# Changes to a nanobody against archaeal ferredoxin:thioredoxin reductase

The target is ferredoxin:thioredoxin reductase from Archaea: MEEGKNFNENEVLKTFEDFTKSKDFTLNTDKERIELIVQGVLEHEEQYGLKYCPCRMTSGNFDEDLSLICPCNFKIQNNWKEIGECWCSLFIKRKE

The starting nanobody, numbered sequentially along its chain, is: EVQLVESGGGLVQAGGSLRLSCVASGIFLRYSHIAWYRQPPGNERDWVATIDHRSLRYADSVKGRFTVSRDNAKNTLYLQMNSLEPEDTATYYCWDRFDNIWGQGTLVTVSS

A model of the two together, with the target as the first chain:
């Protein structure tokens, strides 16, 4: 069942890729960064039950932590507004 | 809330060594992009070193003398500084690139 882990990573990656279709943002071109985040959300799902952002500590309060589910509402983040990246650098603004 | 707190600065003689710490809260350093900067008195901040998921990189002026390491269990980044020179005198800061957050800084003074 070791193949199941790689399959789950590929499914998550495909979901992120599909999420960016027809949007003004895309996945980061740094493949190692993408792989790290994909692995991180799967580890958090296994540990905490949902695909929480690996770049933030959960508070342990369910209602507050809903905002950490990946993909999050990154367009309201100051980091998105200032440099065009979500705080985990998974999604980036498309170049003009 | 994301916070970075530097410590370990002090007065040291030239040729000596010092280890700085940067303790993070609100984020996991394993997934972060953190840099060390320093600001000599009366000057602008200069890049010193960066650690991210791919690599450790150092400014030419500190290569071979400074080493960055990370302790994920303590969520702490270290800067080991060896063979210190008076030109290394500065306030040292850690910076979280993804959140654009700076620590308060820790002062290092290297006497001749």
């Amino acid at each position: 069942m070791e193949e199941g882990k790689n399959f789950n990573e590929n499914e998550v990656l495909k979901t992120f890729e599909d999420f960016t279709k027809s949007k003004d943002f895309t996945l980061n071109t740094d493949k190692e960064r993408i792989e790290l985040i994909v692995q991180g959300v799967l580890e958090h799902e296994e540990q905490y039950g949902l695909k929480y952002c690996p770049c933030r500590m959960t508070s342990g309060n369910f209602d507050e932590d809903l905002s950490l589910i990946c993909p999050c509402n990154f367009k309201i983040q100051n980091n998105w507004k200032e440099i065009g990246e979500c705080w985990c650098s998974l999604f980036i603004k498309r170049k003009e | 809330e994301v916070q970075l707190v530097e410590s370990g600065g002090g007065l040291v003689q030239a040729g000596g060594s010092l280890r700085l710490s940067c303790v993070a809260s609100g984020i996991f350093l394993r997934y972060s992009h953190i840099a060390w900067y320093r600001q000599p008195p009366g000057n602008e901040r200069d890049w010193v070193a960066t650690i991210d998921h791919r690599s450790l990189r150092y400014a030419d002026s500190v290569k071979g003398r400074f080493t960055v390491s990370r302790d994920n269990a303590k969520n702490t980044l270290y800067l080991q500084m060896n063979s210190l020179e008076p030109e290394d005198t500065a306030t040292y800061y850690c910076w979280d690139r993804f959140d654009n957050i700076w620590g308060q800084g820790t002062l290092v003074t290297v006497s001749s």

The structures and binding effects described here, however plausible, are computed rather than measured.

## G26W, Y31D and F98I

In CDR1, G26W replaces a glycine whose backbone hydrogen-bonds to that of target M57, and Y31D replaces a tyrosine that packs against target L36, G40 and P54 and hydrogen-bonds to R33 and E43. In CDR3, F98I alters a residue contacting target R33, N79, W87 and S89. It is this trio that comes first, and predicted binding worsens sharply. No reliable pose emerges, so the starting sequence remains the working design.

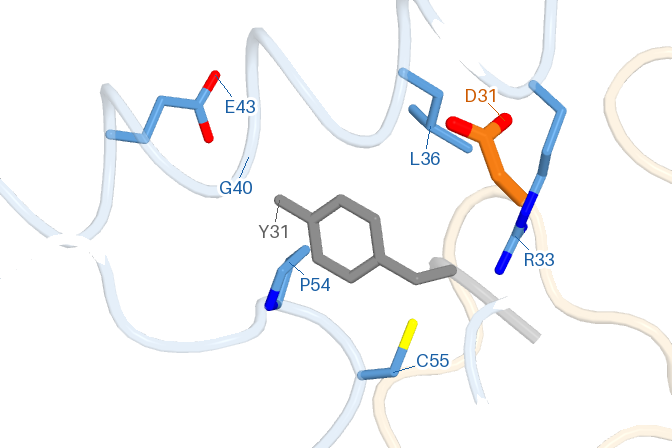
Y31D is overlaid on the earlier pose, with the old side chain gray, the new one orange, and target residues including L36, E43 and P54 blue. Each close-up shows one of several predicted models, with close polar atoms joined by dashes; only those that persist from model to model count as bonds in the text.

## G26M, F28D and R30T

Besides G26M, CDR1 receives F28D, at a ring lying against target R56 and M57, and R30T, at a salt bridge to target E43. With these in place, predicted binding falls steeply. The complex cannot be modelled with confidence, perhaps because ring packing and a charge pair are removed together.

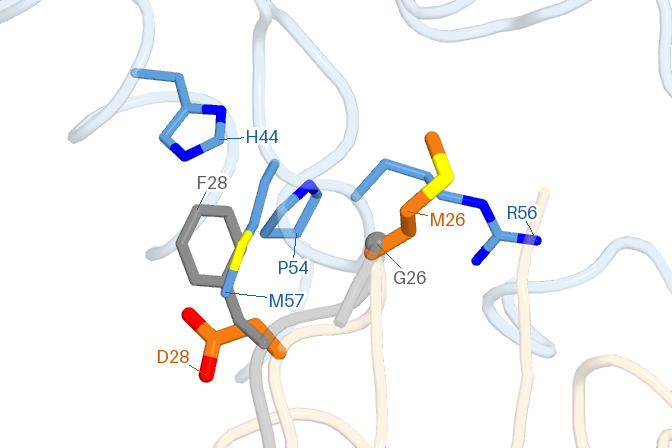
F28D and G26M appear with target H44, P54, R56 and M57.

## I27V, R30S and Y31E

I27V shortens a CDR1 side chain resting on target R56, while R30S and Y31E replace both partners of target E43. The predicted effect on binding is a large decrease. No dependable pose is found, but trading a positive charge for a negative one near E43 may be unfavorable.

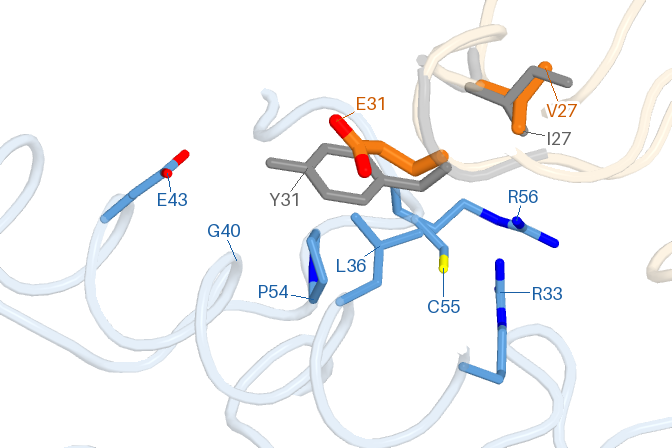
Y31E and I27V are overlaid on the earlier pose near target E43, P54 and R56.

## G26N, I27N and R54Q

G26N and I27N alter the stretch touching target M57 and R56. In CDR2, R54Q replaces an arginine that pairs with target D30 and lies against E32. Modelled binding seems far weaker than for the working design. The nanobody's placement is uncertain, and lost packing, lost charge or reduced backbone freedom could each contribute.

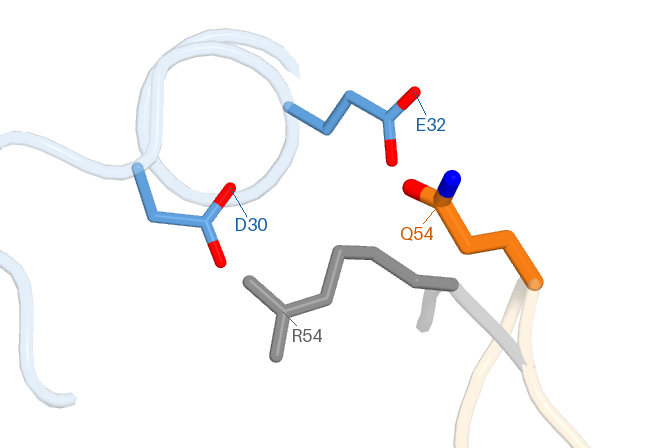
R54Q is overlaid on the earlier pose beside target D30 and E32.

## G26D, R30D and Y31N

It is CDR1 that changes again, with G26D at the backbone link to target M57, R30D at the bridge to E43, and Y31N at the contact with L36 and P54. Predicted binding worsens greatly. There is no trustworthy pose, although an aspartate at binder position 30 would be expected to repel target E43.

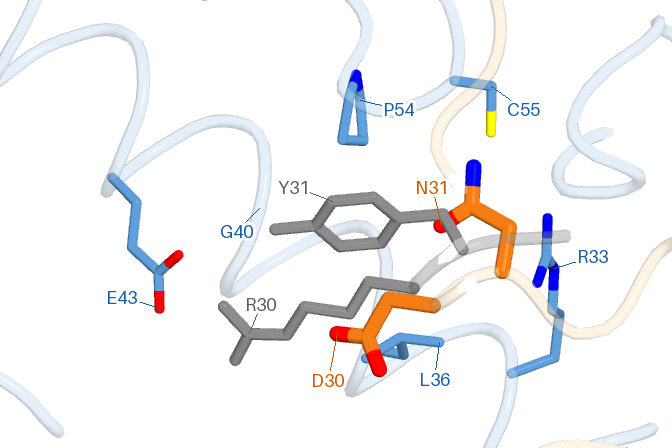
Y31N and R30D are overlaid on the earlier pose near target L36, E43 and P54.

## G26W, Y31F and H53Q

G26W adds bulk beside target M57, and Y31F removes the hydroxyl near target E43. H53Q replaces a CDR2 histidine that hydrogen-bonds to target D30 and sits against the helix bearing E32, R33 and L36. With all three in place, predicted binding falls a long way. Without a settled pose, their effects cannot be separated.

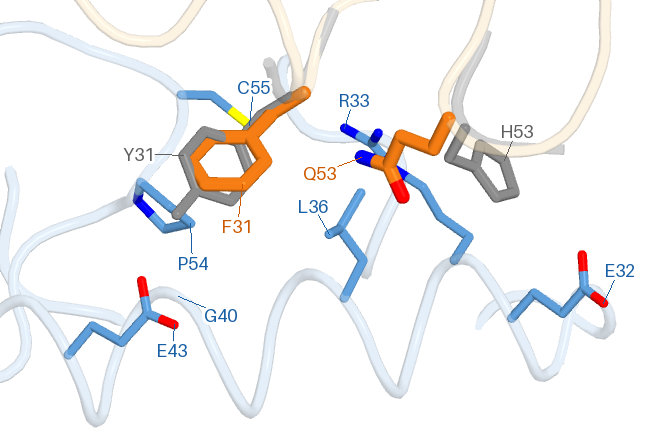
Y31F and H53Q are overlaid on the earlier pose near target E32, R33, L36 and E43.

## F28L, Y31N and N100H

F28L removes the ring on target R56 and M57, Y31N removes the ring on L36 and P54, and N100H changes a CDR3 residue that only grazes target E82. The computed effect on binding is a decrease. The pose is unresolved, though reduced nonpolar contact from CDR1 is a possible cause.

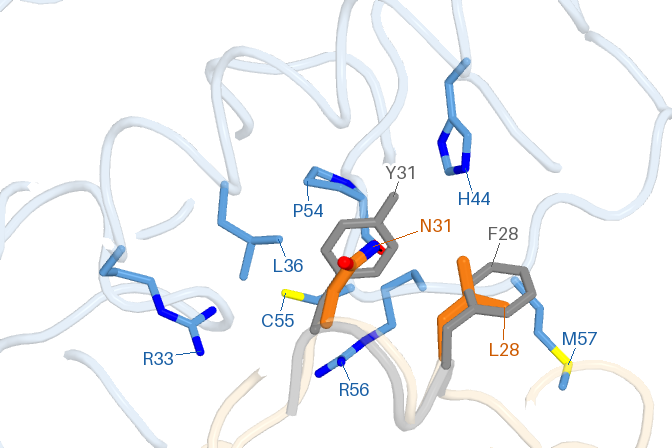
Y31N and F28L appear with target L36, P54, R56 and M57.

## R97I, F98L and D99E

In CDR3, R97I removes a salt bridge to target E85, F98L replaces the ring against R33, W87 and S89, and D99E lengthens the acid paired with target R56. Predicted binding appears much weaker than for the working design. No convincing pose results, and disturbing two salt bridges at once may be responsible.

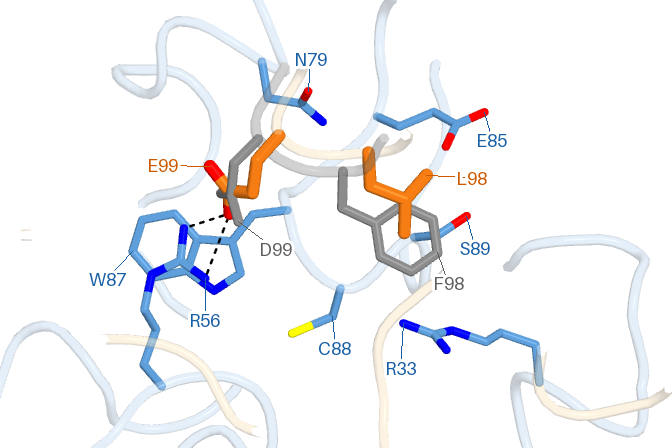
F98L and D99E appear with target R56, N79, E85 and W87.

## F28Y, H33Y and S55G

F28Y adds a hydroxyl to the ring on target R56 and M57, while H33Y in CDR1 and S55G in CDR2 change residues without lasting target contact. It is their joint effect that is modelled: binding improves, and this variant becomes the working design.

Binder Y28 keeps both partners, and Y33 and G55 still make no persistent contact. Binder I27 and H53 lose their packing against target R56 and L36, respectively. These contacts do not explain the gain.

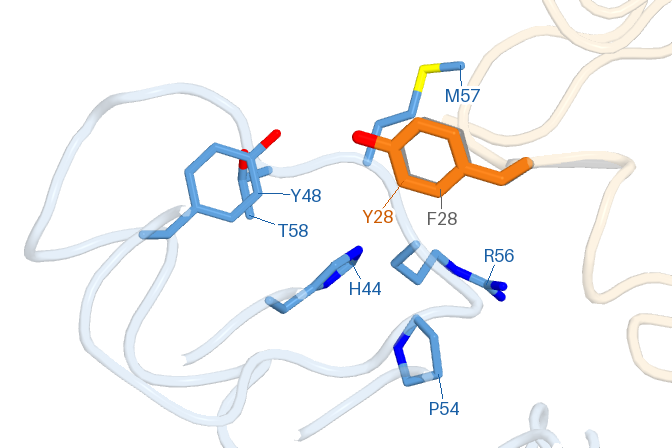
F28Y appears with target H44, Y48, R56 and M57.

## I27Q, Y31F and R97H

I27Q changes a residue now only brushing target C55, R56 and M57. Y31F removes the hydroxyl near target E43, and R97H replaces the partner of target E85. With these in place, predicted binding drops sharply. No pose is well supported, but phenylalanine cannot supply the side-chain hydrogen bond, and a mostly neutral histidine probably pairs poorly with glutamate.

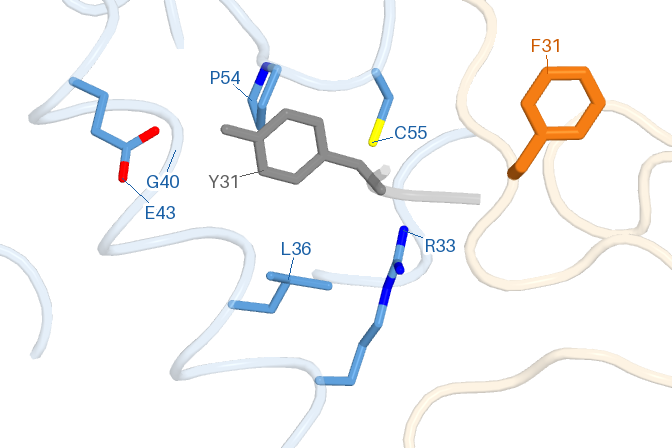
Y31F is overlaid on the earlier pose near target L36, G40 and E43.

## G26T, Y31G and N100G

G26T puts a branched residue at the backbone link to target M57. Y31G strips the side chain from target L36, G40 and P54, and N100G removes a glancing contact with E82. The predicted result is a large decrease in binding. The pose is indeterminate, and lost packing or altered loop flexibility could be at fault.

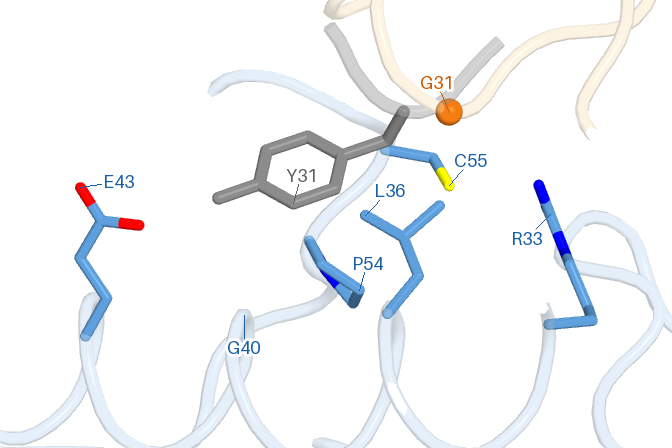
Y31G appears with target L36, G40, E43 and P54.

## F98I

F98I alone replaces the CDR3 ring that now rests against target R33 and S89, at a residue whose backbone hydrogen-bonds to N79. Modelled binding seems far stronger than for the working design, and the change is kept.

Binder I98 packs against target N79 and W87, while binder Y33 takes up contact with target R33 and S89. Binder I27 regains target R56 as framework V2 loses it. The smaller, branched side chain may fit better beside W87 while making room for Y33. The first variant also carried F98I, so a favorable change can be masked by its companions or its background.

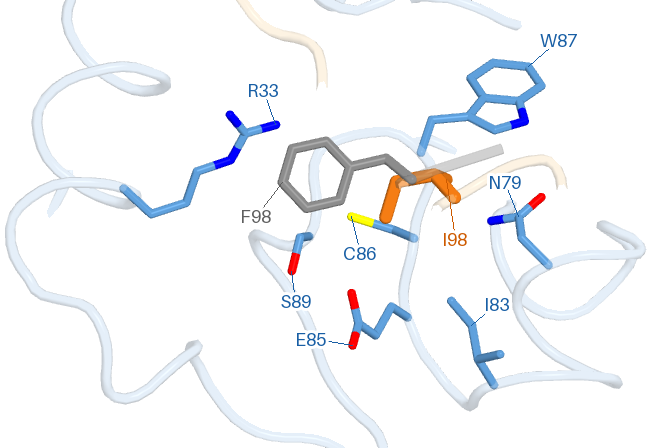
F98I appears with target R33, N79, W87 and S89.

## S32Q, I98T and N100Q

S32Q in CDR1 and N100Q lengthen residues in faint contact with target R33 and E82, respectively, and I98T puts a polar group against target N79 and W87. It is this combination that is assessed, and predicted binding worsens.

Binder Q32 hydrogen-bonds to the backbone of target C55, Q100 lies against E82, and T98 touches W87 while its backbone bonds to N79. Binder V2 regains target R56, but H53 loses L36. The new polar contacts may not repay the cost of shedding water and giving up isoleucine's nonpolar surface.

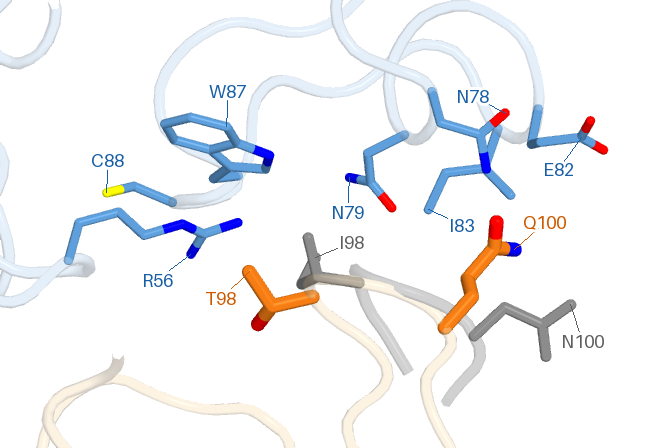
I98T and N100Q appear with target N79, E82 and W87.

## Y31T, I34M and R57E

Y31T shrinks the residue that covers target L36, I37, G40 and P54 and hydrogen-bonds to E43. I34M in CDR1 and R57E in CDR2 affect positions with no stable target contact. With these in place, predicted binding rises, and all three enter the working design.

Binder T31 retains the backbone bond to target R33 and the packing against L36 and P54, and adds a hydrogen bond to the P54 backbone. Binder Y28 now also reaches target P54 and C55, plausibly because threonine leaves it room. M34 and E57 form no steady contacts, although indirect contributions cannot be excluded.

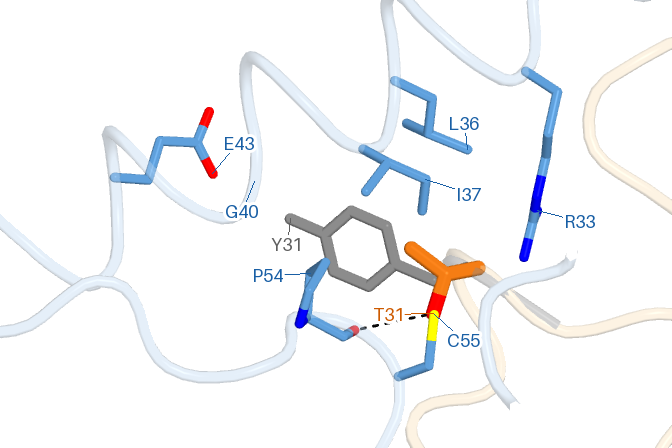
Y31T appears with target R33, L36, E43 and P54.

## R30I, T31Y and H53F

R30I removes the bridge to target E43, T31Y replaces the threonine bonded to target P54, and H53F replaces the histidine bonded to target D30. The computed effect on binding is a large decrease.

Binder I30 merely skims target L36. F53 keeps the helix packing without the D30 bond, and Y31 packs broadly but lacks the P54 bond. Binder Y28 also loses target P54 and C55. Nonpolar bulk seems a poor substitute for these polar pairings.

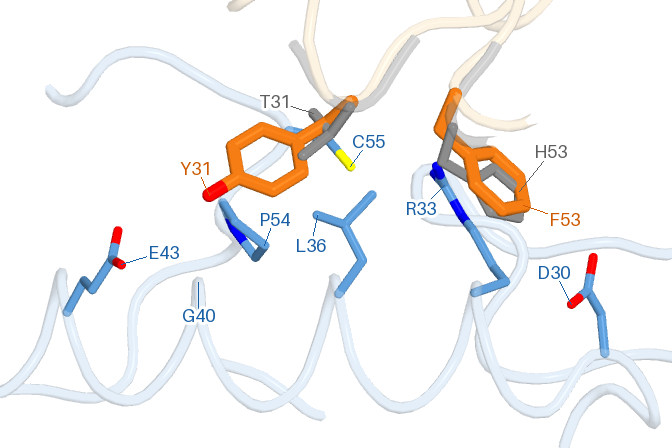
T31Y and H53F appear with target D30, R33, L36 and P54.

## S32A

S32A removes a hydroxyl from a CDR1 residue that has no sustained contact with the target. Predicted binding seems about level with the working design, which keeps its serine. Alanine makes no steady contact either, suggesting that the hydroxyl matters little.

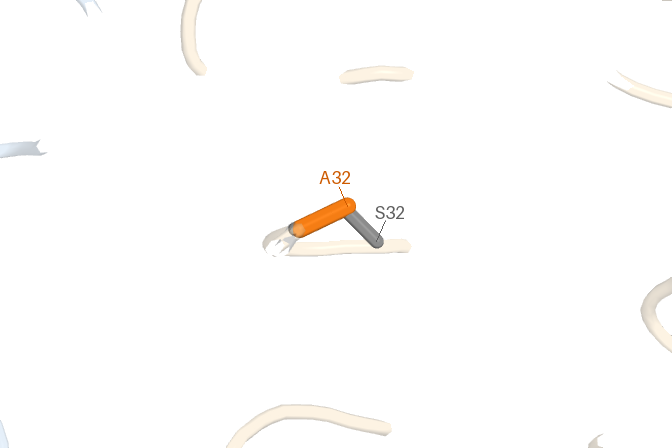
S32A is shown with no target residue near enough to draw.

## T31G

It is T31G alone that is examined here, deleting the side chain that touches target L36 and P54 and bonds to the P54 backbone. Predicted binding worsens, and threonine stays.

Binder G31 keeps only the backbone bond to target R33. Binder Y28 loses target P54, and binder Y33 loses a hydrogen bond to target R33. Small size alone is therefore insufficient: threonine probably both grips the target and steadies its own loop.

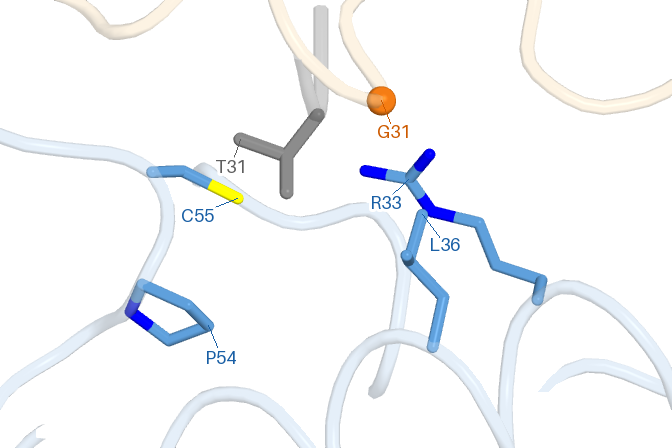
T31G appears with target R33, L36, P54 and C55.

## R30G, R54W and I98P

R30G and R54W remove the salt bridges to target E43 and D30, and I98P places proline at the contact with target N79 and W87. With these in place, predicted binding falls heavily. No credible pose remains, and both the lost charges and proline's constrained backbone are possible causes.

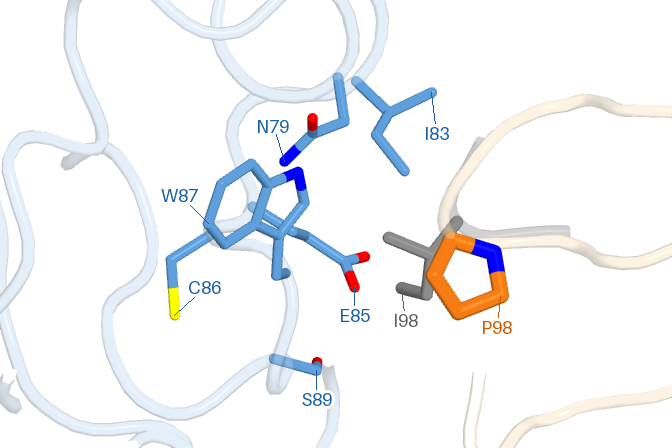
I98P is overlaid on the earlier pose near target N79, W87 and S89.

## The final design and the target's preferences

The best design carries F28Y, Y31T, H33Y, I34M, S55G, R57E and F98I, and is predicted to bind far better than the start, with a confidently modelled interface.

Its sequence is: EVQLVESGGGLVQAGGSLRLSCVASGIYLRTSYMAWYRQPPGNERDWVATIDHRGLEYADSVKGRFTVSRDNAKNTLYLQMNSLEPEDTATYYCWDRIDNIWGQGTLVTVSS

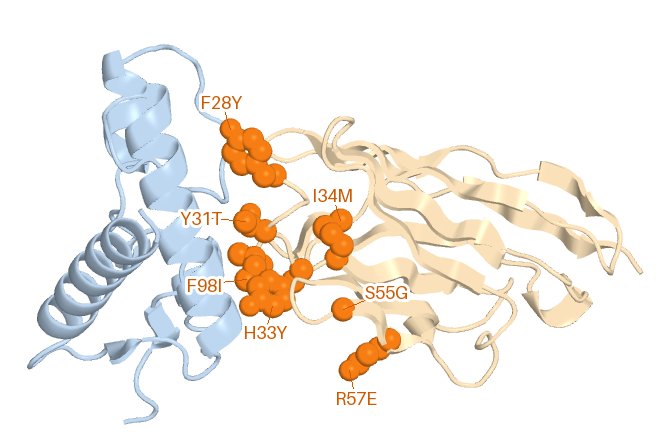
The whole final complex shows the target in pale blue and the binder in pale orange, with side chains that differ from the start as orange spheres.

The predictions favor a binder that matches the target's charges, with R30, R54 and R97 facing target E43, D30 and E85, and D99 facing target R56. They also favor keeping binder G26 against the target M57 backbone, I27 on target R56, and H53 on the target helix, where it bonds to D30. These positions change only in combinations, so their individual importance is inferred.

Between these anchors, fit appears to matter more than bulk. The best model has an aromatic Y28 across target H44 and P54 to M57, and Y33 against target R33 and S89. The clearest evidence concerns binder position 98, where a branched aliphatic side chain suits target N79 and W87, and position 31, where a compact threonine both packs and hydrogen-bonds at target P54. The predictions disfavor glycine at 31, as well as combinations that break salt bridges, replace G26, introduce acids into CDR1, or put threonine or proline at 98.